Side-chain replacements in a minibinder against a YubB ferredoxin-like domain-containing protein

Target, a YubB ferredoxin-like domain-containing protein from Gammaproteobacteria: MDQESIVYGCIKDISPSALESERIRVNREAMLSLPHADEWPFLSQEMFSIPGVSAPFFNYQTEVMHFGASYKAVEYEWDQWIAQFESLLSKMYWVSATVHLETELSGTHTFTWEANGSFHKPGSGNMRVRCEWSHEGSLGI

Starting minibinder, 65 residues: RRRRFRLVFDFDLDSSSSSSSLSSSELTEILRELMDAIIPVLESGSDDSDDKLEEIVERFQARFN

A model of the two together, with the target as the first chain:
């Protein structure tokens, strides 16, 4: 039986006052630059809710770009996955982002990015990240 | 009861200084080190895997505190 890894989360931004804003256009273009799923990339367009393409309707105060995918043992290349995700974030407007990695054998990883100011601007790179790993071991006392 | 293992660490990936221009590569390197340490222990299925995991956790926690 092959090991499965499940990755999911969201990228959050300030909800714009207009349906077509620079924030939405820039974020949409960043996500549309990703390859399609049939190329078996770490990040594909199909895994994201893309503003103006596959995103849900009106968001109240927070623009939410959720995503999810399953992989064959992505934890063995997790550093590369995270590097590609950070590359995507560097091109976008956002306030925070969260990624969860659930694995069969190596525990659960949670990553949270926060902008250091009010929000991250494309190209600024001014952010902090919190990394959490957890795992339930064998039966004990 | 199962033993529970947890690691938490934080990075400031500020690119406004020369030391911060290395923060992204530092994050990815630490993630590689962490995964290289924990995966073989968990894959082995050995009786002492929990003890080995505790040693790994202590090592990484000391590095970031």
């Amino acid at each position: 039986m092959d090991q499965e890894s499940i990755v999911y989360g969201c990228i959050k931004d300030i909800s714009p006052s207009a349906l077509e804003s620079e924030r939405i256009r820039v974020n949409r273009e960043a996500m549309l630059s990703l390859p399609h799923a049939d190329e078996w990339p770490f990040l594909s367009q199909e895994m994201f809710s893309i503003p103006g393409v596959s995103a849900p309707f009106f968001n109240y105060q927070t623009e939410v770009m959720h995503f999810g995918a399953s992989y064959k043992a992505v934890e063995y290349e997790w550093d590369q996955w995270i590097a590609q995700f950070e590359s995507l974030l560097s091109k976008m407007y956002w306030v925070s982002a969260t990624v969860h990695l659930e694995t069969e054998l190596s525990g659960t990883h949670t990553f949270t990015w926060e902008a250091n100011g009010s929000f991250h601007k494309p190209g600024s790179g001014n952010m902090r990240v919190r990394c959490e790993w957890s795992h339930e071991g064998s039966l004990g006392i | 009861r199962r033993r529970r293992f947890r690691l938490v660490f934080d990075f400031d990936l500020d690119s406004s200084s020369s030391s911060s221009s290395l923060s992204s590569s530092e994050l990815t390197e630490i993630l590689r080190e962490l995964m290289d340490a924990i995966i073989p222990v968990l894959e082995s299925g050995s009786d002492d895997s929990d003890d080995k995991l505790e040693e790994i956790v202590e090592r990484f926690q000391a590095r970031f505190n």

In the starting model, the binder's first strand paired with the target strand running from Met127 to Ser138. Its first helix lay across a site formed by target helix residues, including Glu75, Tyr76 and Ile82, and target strand residues, including His109, Phe111 and Trp133. All structures and changes in binding described here were computed, and none was checked by measurement. Each design introduced replacements into the current lead, initially the starting binder, and was compared with it.

Design 1 carried Leu53Ala in the binder's second helix, where leucine had only grazed target Trp133 and His135. The replacement was predicted to be strongly unfavorable for binding, and no reliable complex was obtained. Such light contacts did not explain the loss, although leucine may have supported the binder's own core.

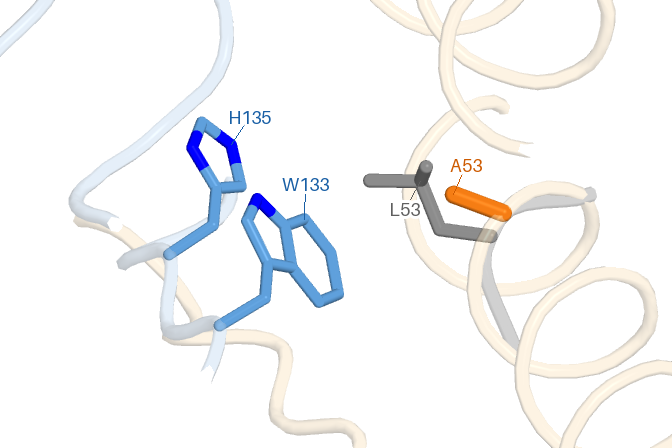
Leu53Ala laid onto the earlier pose near target Trp133 and His135, with the old side chain gray, the new one orange and target residues blue. Only one of the repeated predictions is pictured each time, with dashes for its possible hydrogen bonds; only those that persist from model to model count as bonds in the text.

Design 2 combined Arg1Glu + Leu7Asn. Binder Arg1 had made a backbone hydrogen bond with target Gly140, while Leu7, in the strand, had paired with and packed against target Trp133. In the prediction, the pair appeared highly detrimental to binding. The binder could not be placed with confidence. A polar amide may have suited the tryptophan surface poorly, but its effect was not separated from the charge reversal.

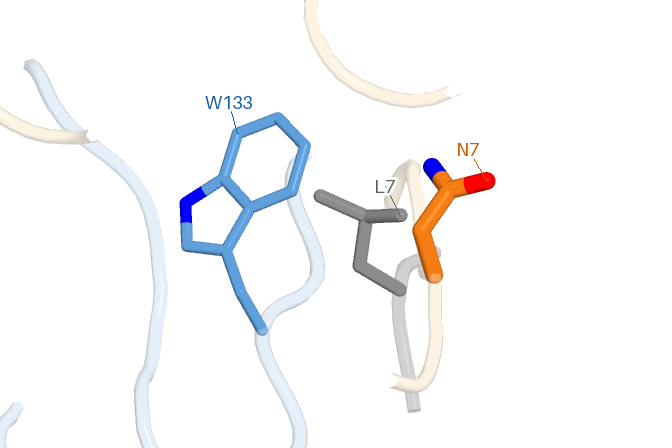
Leu7Asn laid onto the earlier pose beside target Trp133.

Design 3 introduced Glu43Gln in the first helix, where glutamate had hydrogen-bonded to target Tyr76. By the calculation, this probably made no difference to binding. Glutamine gave up that bond and only brushed target Leu105, suggesting that the bond contributed little. The replacement was not kept.

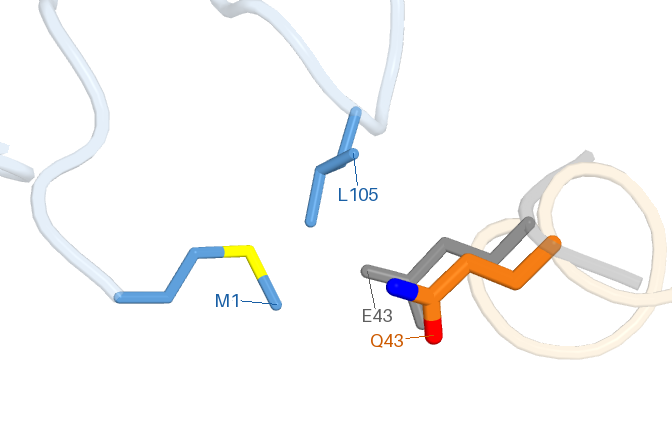
Glu43Gln near target Met1 and Leu105, with the old binder laid onto the new pose.

Design 4 placed Asp14Ser in the loop after the strand, where aspartate had lightly touched target Asn116, Gly125, Asn126 and Met127. Predicted binding to the target was preserved. Serine hydrogen-bonded to Asn116 and rested against Asn126, but these peripheral contacts apparently added little, and the current lead was unchanged.

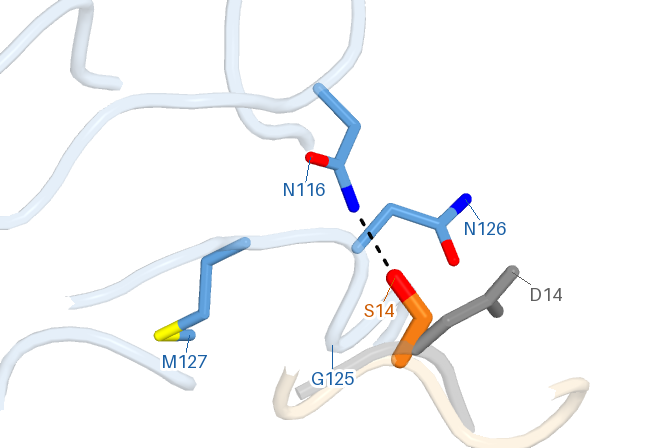
Asp14Ser among target Asn116, Gly125, Asn126 and Met127.

Design 5 altered the strand with Arg2Val + Val8Trp. Arg2 had lain along target Glu136 through Leu139 and hydrogen-bonded to the Gly137 backbone, while Val8 had contacted target Arg130 and Glu132. The combination was computed to be unfavorable for binding. Val2 retained only Glu136, Trp8 found no new partners, and the salt bridge from binder Arg32 to target Asp79 disappeared. Losing arginine's reach was a plausible cause, though neither replacement was tested alone.

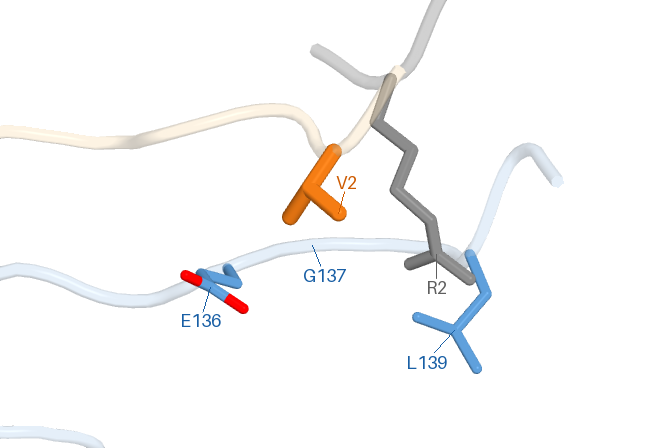
Arg2Val near target Glu136, Gly137 and Leu139, with the old binder laid onto the new pose.

Design 6 carried Phe5Thr. This strand phenylalanine had packed against target Trp133 and Gly137 and made a backbone hydrogen bond with His135. The replacement appeared detrimental to modelled binding. Threonine kept only the Trp133 contact, and salt bridges to target Arg130 and Asp79 were lost elsewhere. The large ring may have helped seat the strand in a way that a small polar side chain could not.

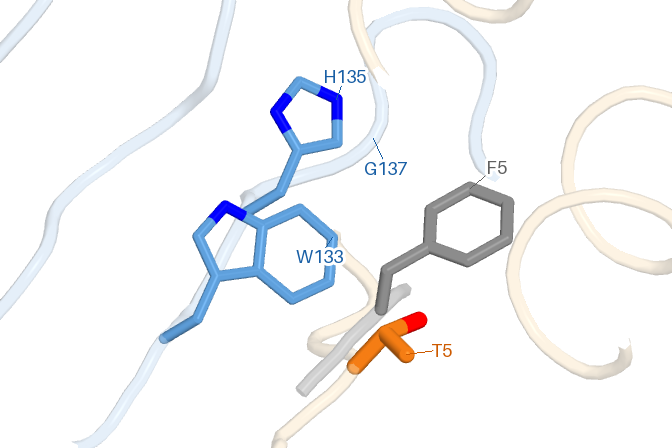
Phe5Thr beside target Trp133, His135 and Gly137.

Design 7 made Ser24Gln + Ile38Phe in the first helix. Ser24 had scarcely reached target Glu86, whereas Ile38 had rested on target Trp133. According to the prediction, the pair probably impaired binding severely. No dependable arrangement of the two chains emerged. A rigid ring may have crowded Trp133, but the glutamine could also have contributed.

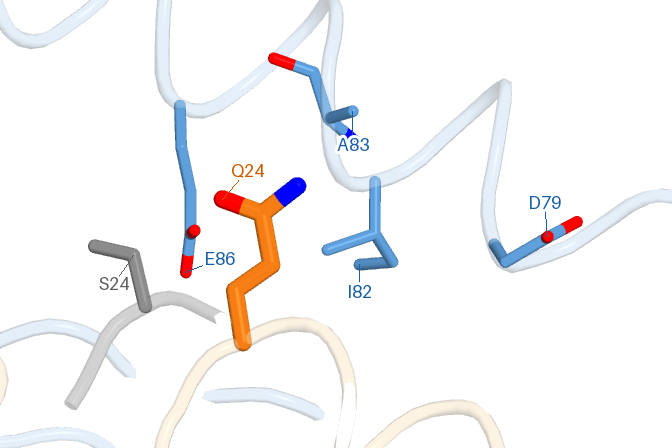
Ser24Gln near target Asp79, Ile82, Ala83 and Glu86.

Design 8 introduced Leu13Lys at the end of the strand, where leucine had paired with target Met127 and contacted both Met127 and Val129. Computed binding to the target was maintained. Lysine kept these interactions, presumably packing through its aliphatic stem, and added a salt bridge to target Glu86. Contacts lost elsewhere with target His109 and Phe111 may have offset that gain. The starting binder remained the current lead.

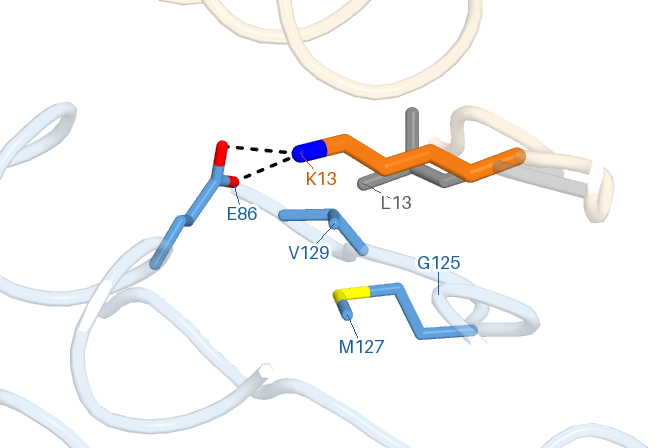
Leu13Lys with target Glu86, Gly125, Met127 and Val129.

Design 9 combined Phe5Leu + Thr28Trp. Phe5 had engaged target Trp133, His135 and Gly137, and Thr28, in the first helix, had sat against target Asp79 and Ala83. The pair was predicted to be unfavorable for binding. The binder's placement was uncertain, so neither the loss of the ring at position 5 nor the added bulk against the target helix could be singled out.

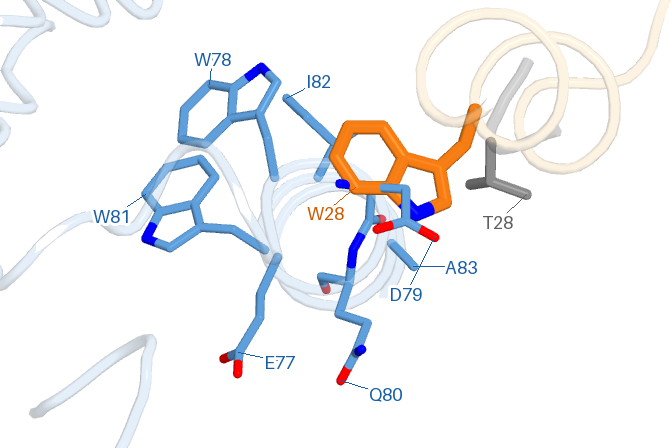
Thr28Trp laid onto the earlier pose along target Glu77 through Ala83.

Design 10 carried Arg4His + Met35Phe. Arg4, in the strand, had formed a salt bridge with target Glu136, and Met35, in the first helix, had touched target Glu75 and His109. In the model, the pair appeared beneficial to binding. Histidine held Glu136 through a hydrogen bond, while phenylalanine kept methionine's partners and also reached target Trp78 and Leu101. Fuller occupation of this largely hydrophobic pocket was a likely reason, although the two effects were not isolated. This design became the current lead.

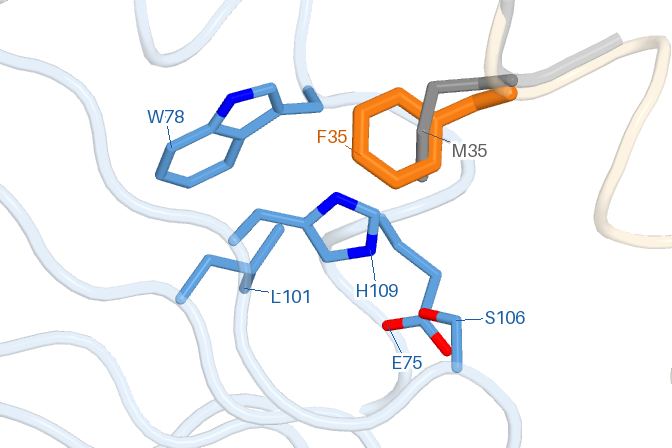
Met35Phe among target Glu75, Trp78, Leu101, Ser106 and His109.

Design 11 added Phe9Leu in the strand, where phenylalanine had both paired with and packed against target Cys131. By the calculation, this probably improved binding. Leucine retained only the backbone hydrogen bond, but among other shifts binder Phe35 now reached target Phe111. The local contacts did not explain the gain; a smaller side chain perhaps let its neighbors settle closer. The replacement was carried forward.

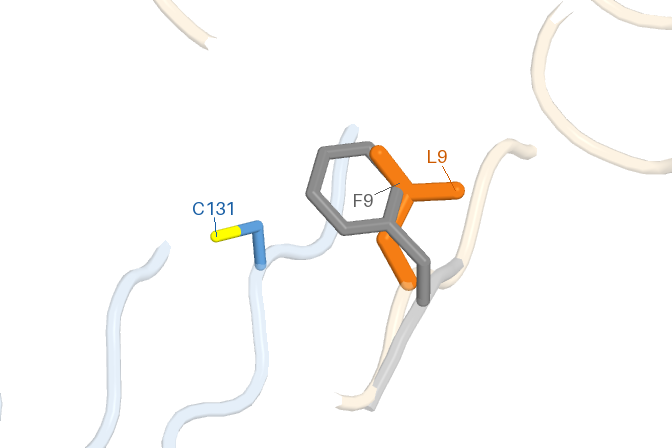
Phe9Leu beside target Cys131.

Design 12 introduced Phe35Glu, replacing the ring that had contacted target Glu75, Trp78, Leu101, His109 and Phe111. Predicted binding to the target was greatly impaired, and no credible complex was found. Burying a carboxylate among nonpolar side chains, close to the acidic Glu75, was probably costly. Phe35 was retained.

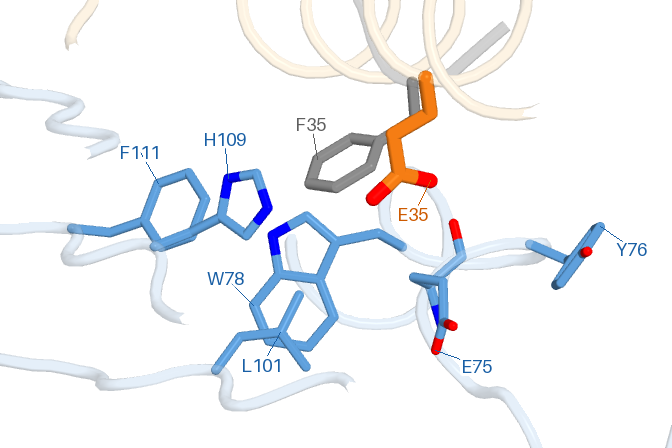
Phe35Glu laid onto the earlier pose among target Glu75, Tyr76, Trp78, Leu101, His109 and Phe111.

Design 13 altered the strand with Phe5Leu + Phe11Tyr. In the current lead, Phe5 had paired with and leaned on target His135, while Phe11 had paired with target Val129 and touched Cys131. The combination was computed to be strongly unfavorable for binding, and its contacts could not be assigned reliably. The tyrosine hydroxyl may have been buried without a partner. However, every design lacking Phe5 had fared worse, so either replacement could have been responsible.

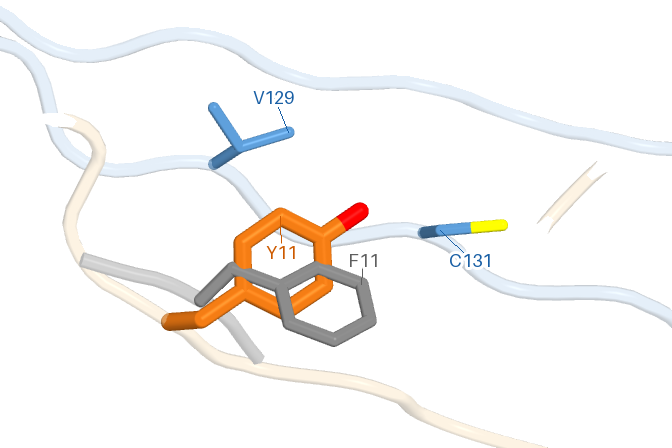
Phe11Tyr beside target Val129 and Cys131.

Design 14 placed Leu27Phe in the first helix, where leucine had contacted target Val129. The replacement appeared beneficial to predicted binding. The ring kept Val129 and extended to target Ile82, Glu86 and Cys131, while binder Phe11 and Thr28 gained packing against Val129 and Ile82, respectively. Phenylalanine seemed to fill space between the target's helix and strand that leucine had left open. This design became the current lead.

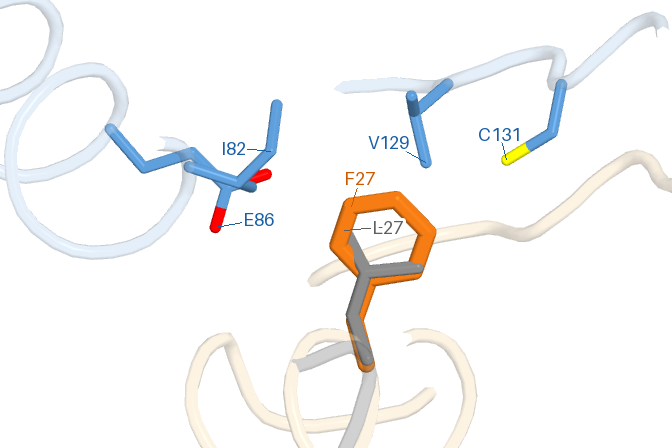
Leu27Phe among target Ile82, Glu86, Val129 and Cys131.

Design 15 carried Asp50Phe in the second helix, where aspartate had touched target Gly137 and hydrogen-bonded to Ser138. As modelled, this probably made no difference to binding. The ring lay along target His135, Glu136 and Gly137, and nearby packing around Trp133 was rearranged. New surface contact apparently balanced the lost hydrogen bonds, and the replacement was not kept.

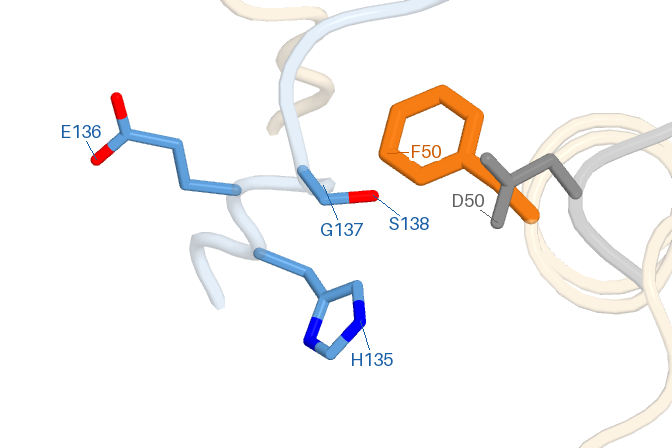
Asp50Phe beside target His135 through Ser138.

Design 16 made Thr28Arg + Ile39Leu in the first helix. Thr28 had contacted target Ile82 and Ala83, and Ile39 had contacted target Glu75 and Tyr76. Binding to the target was predicted to be preserved. Leucine kept the same partners, while arginine added contact with target Asp79 and a salt bridge to Glu86. These gains may have been cancelled by losses elsewhere, including the hydrogen bond from binder Ser24 to Glu86 and the contact of binder Phe35 with target Phe111. The current lead was unchanged.

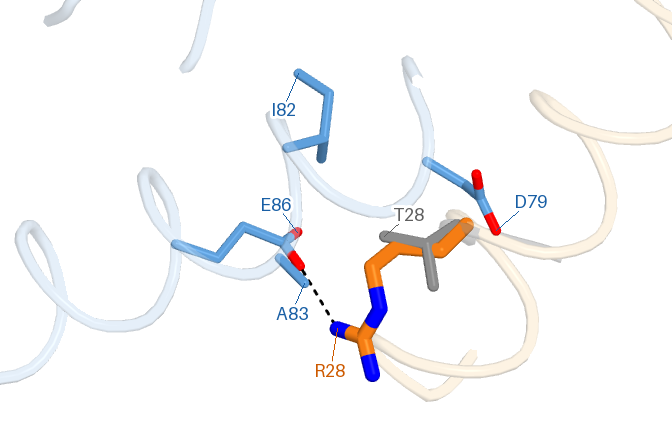
Thr28Arg near target Asp79, Ile82, Ala83 and Glu86.

The best design overall was design 14, which carried Arg4His + Phe9Leu + Leu27Phe + Met35Phe. Its interface was modelled with confidence, and it was predicted to bind far better than the starting binder.

Final sequence: RRRHFRLVLDFDLDSSSSSSSLSSSEFTEILRELFDAIIPVLESGSDDSDDKLEEIVERFQARFN

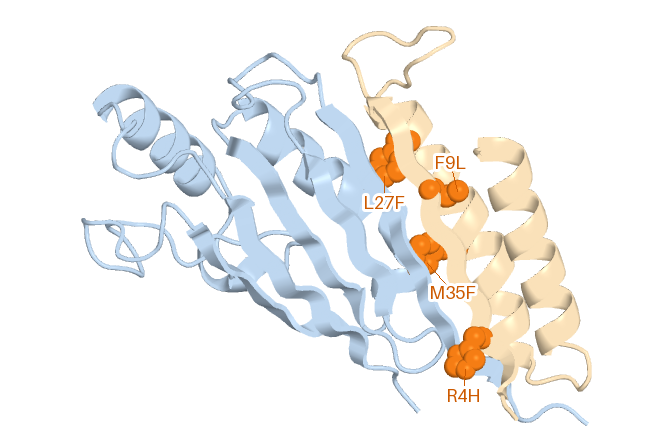
The final complex, with the target pale blue, the binder pale orange and side chains that differ from the start shown as orange spheres.

Taken together, the predictions favored a binder that paired a strand with the target's and packed a hydrophobic helix face beside it. Binder positions 3, 5, 7, 9, 11 and 13 supplied backbone hydrogen bonds along the target from Gly137 to Met127. The preferred strand had phenylalanine at 5 and leucine rather than phenylalanine at 9, and it retained nonpolar Leu7 and Phe11. On the helix, the favored designs placed phenylalanine at 27, between target Ile82 and Val129, and at 35, against target Trp78, Leu101 and Phe111, although the latter arrived together with His4. Binder Leu31, Ile38, Ile39 and Leu42 completed that face.

The predictions argued against an acidic residue at binder position 35 and against small side chains at 5 or 53. Polar groups at 7 or 11, a shorter residue at 2 and large rings at 8, 28 or 38 were suspect, but were seen only in combinations. Positions 13, 14, 43 and 50 tolerated the replacements tried, and new salt bridges to target Glu86 brought no net predicted gain.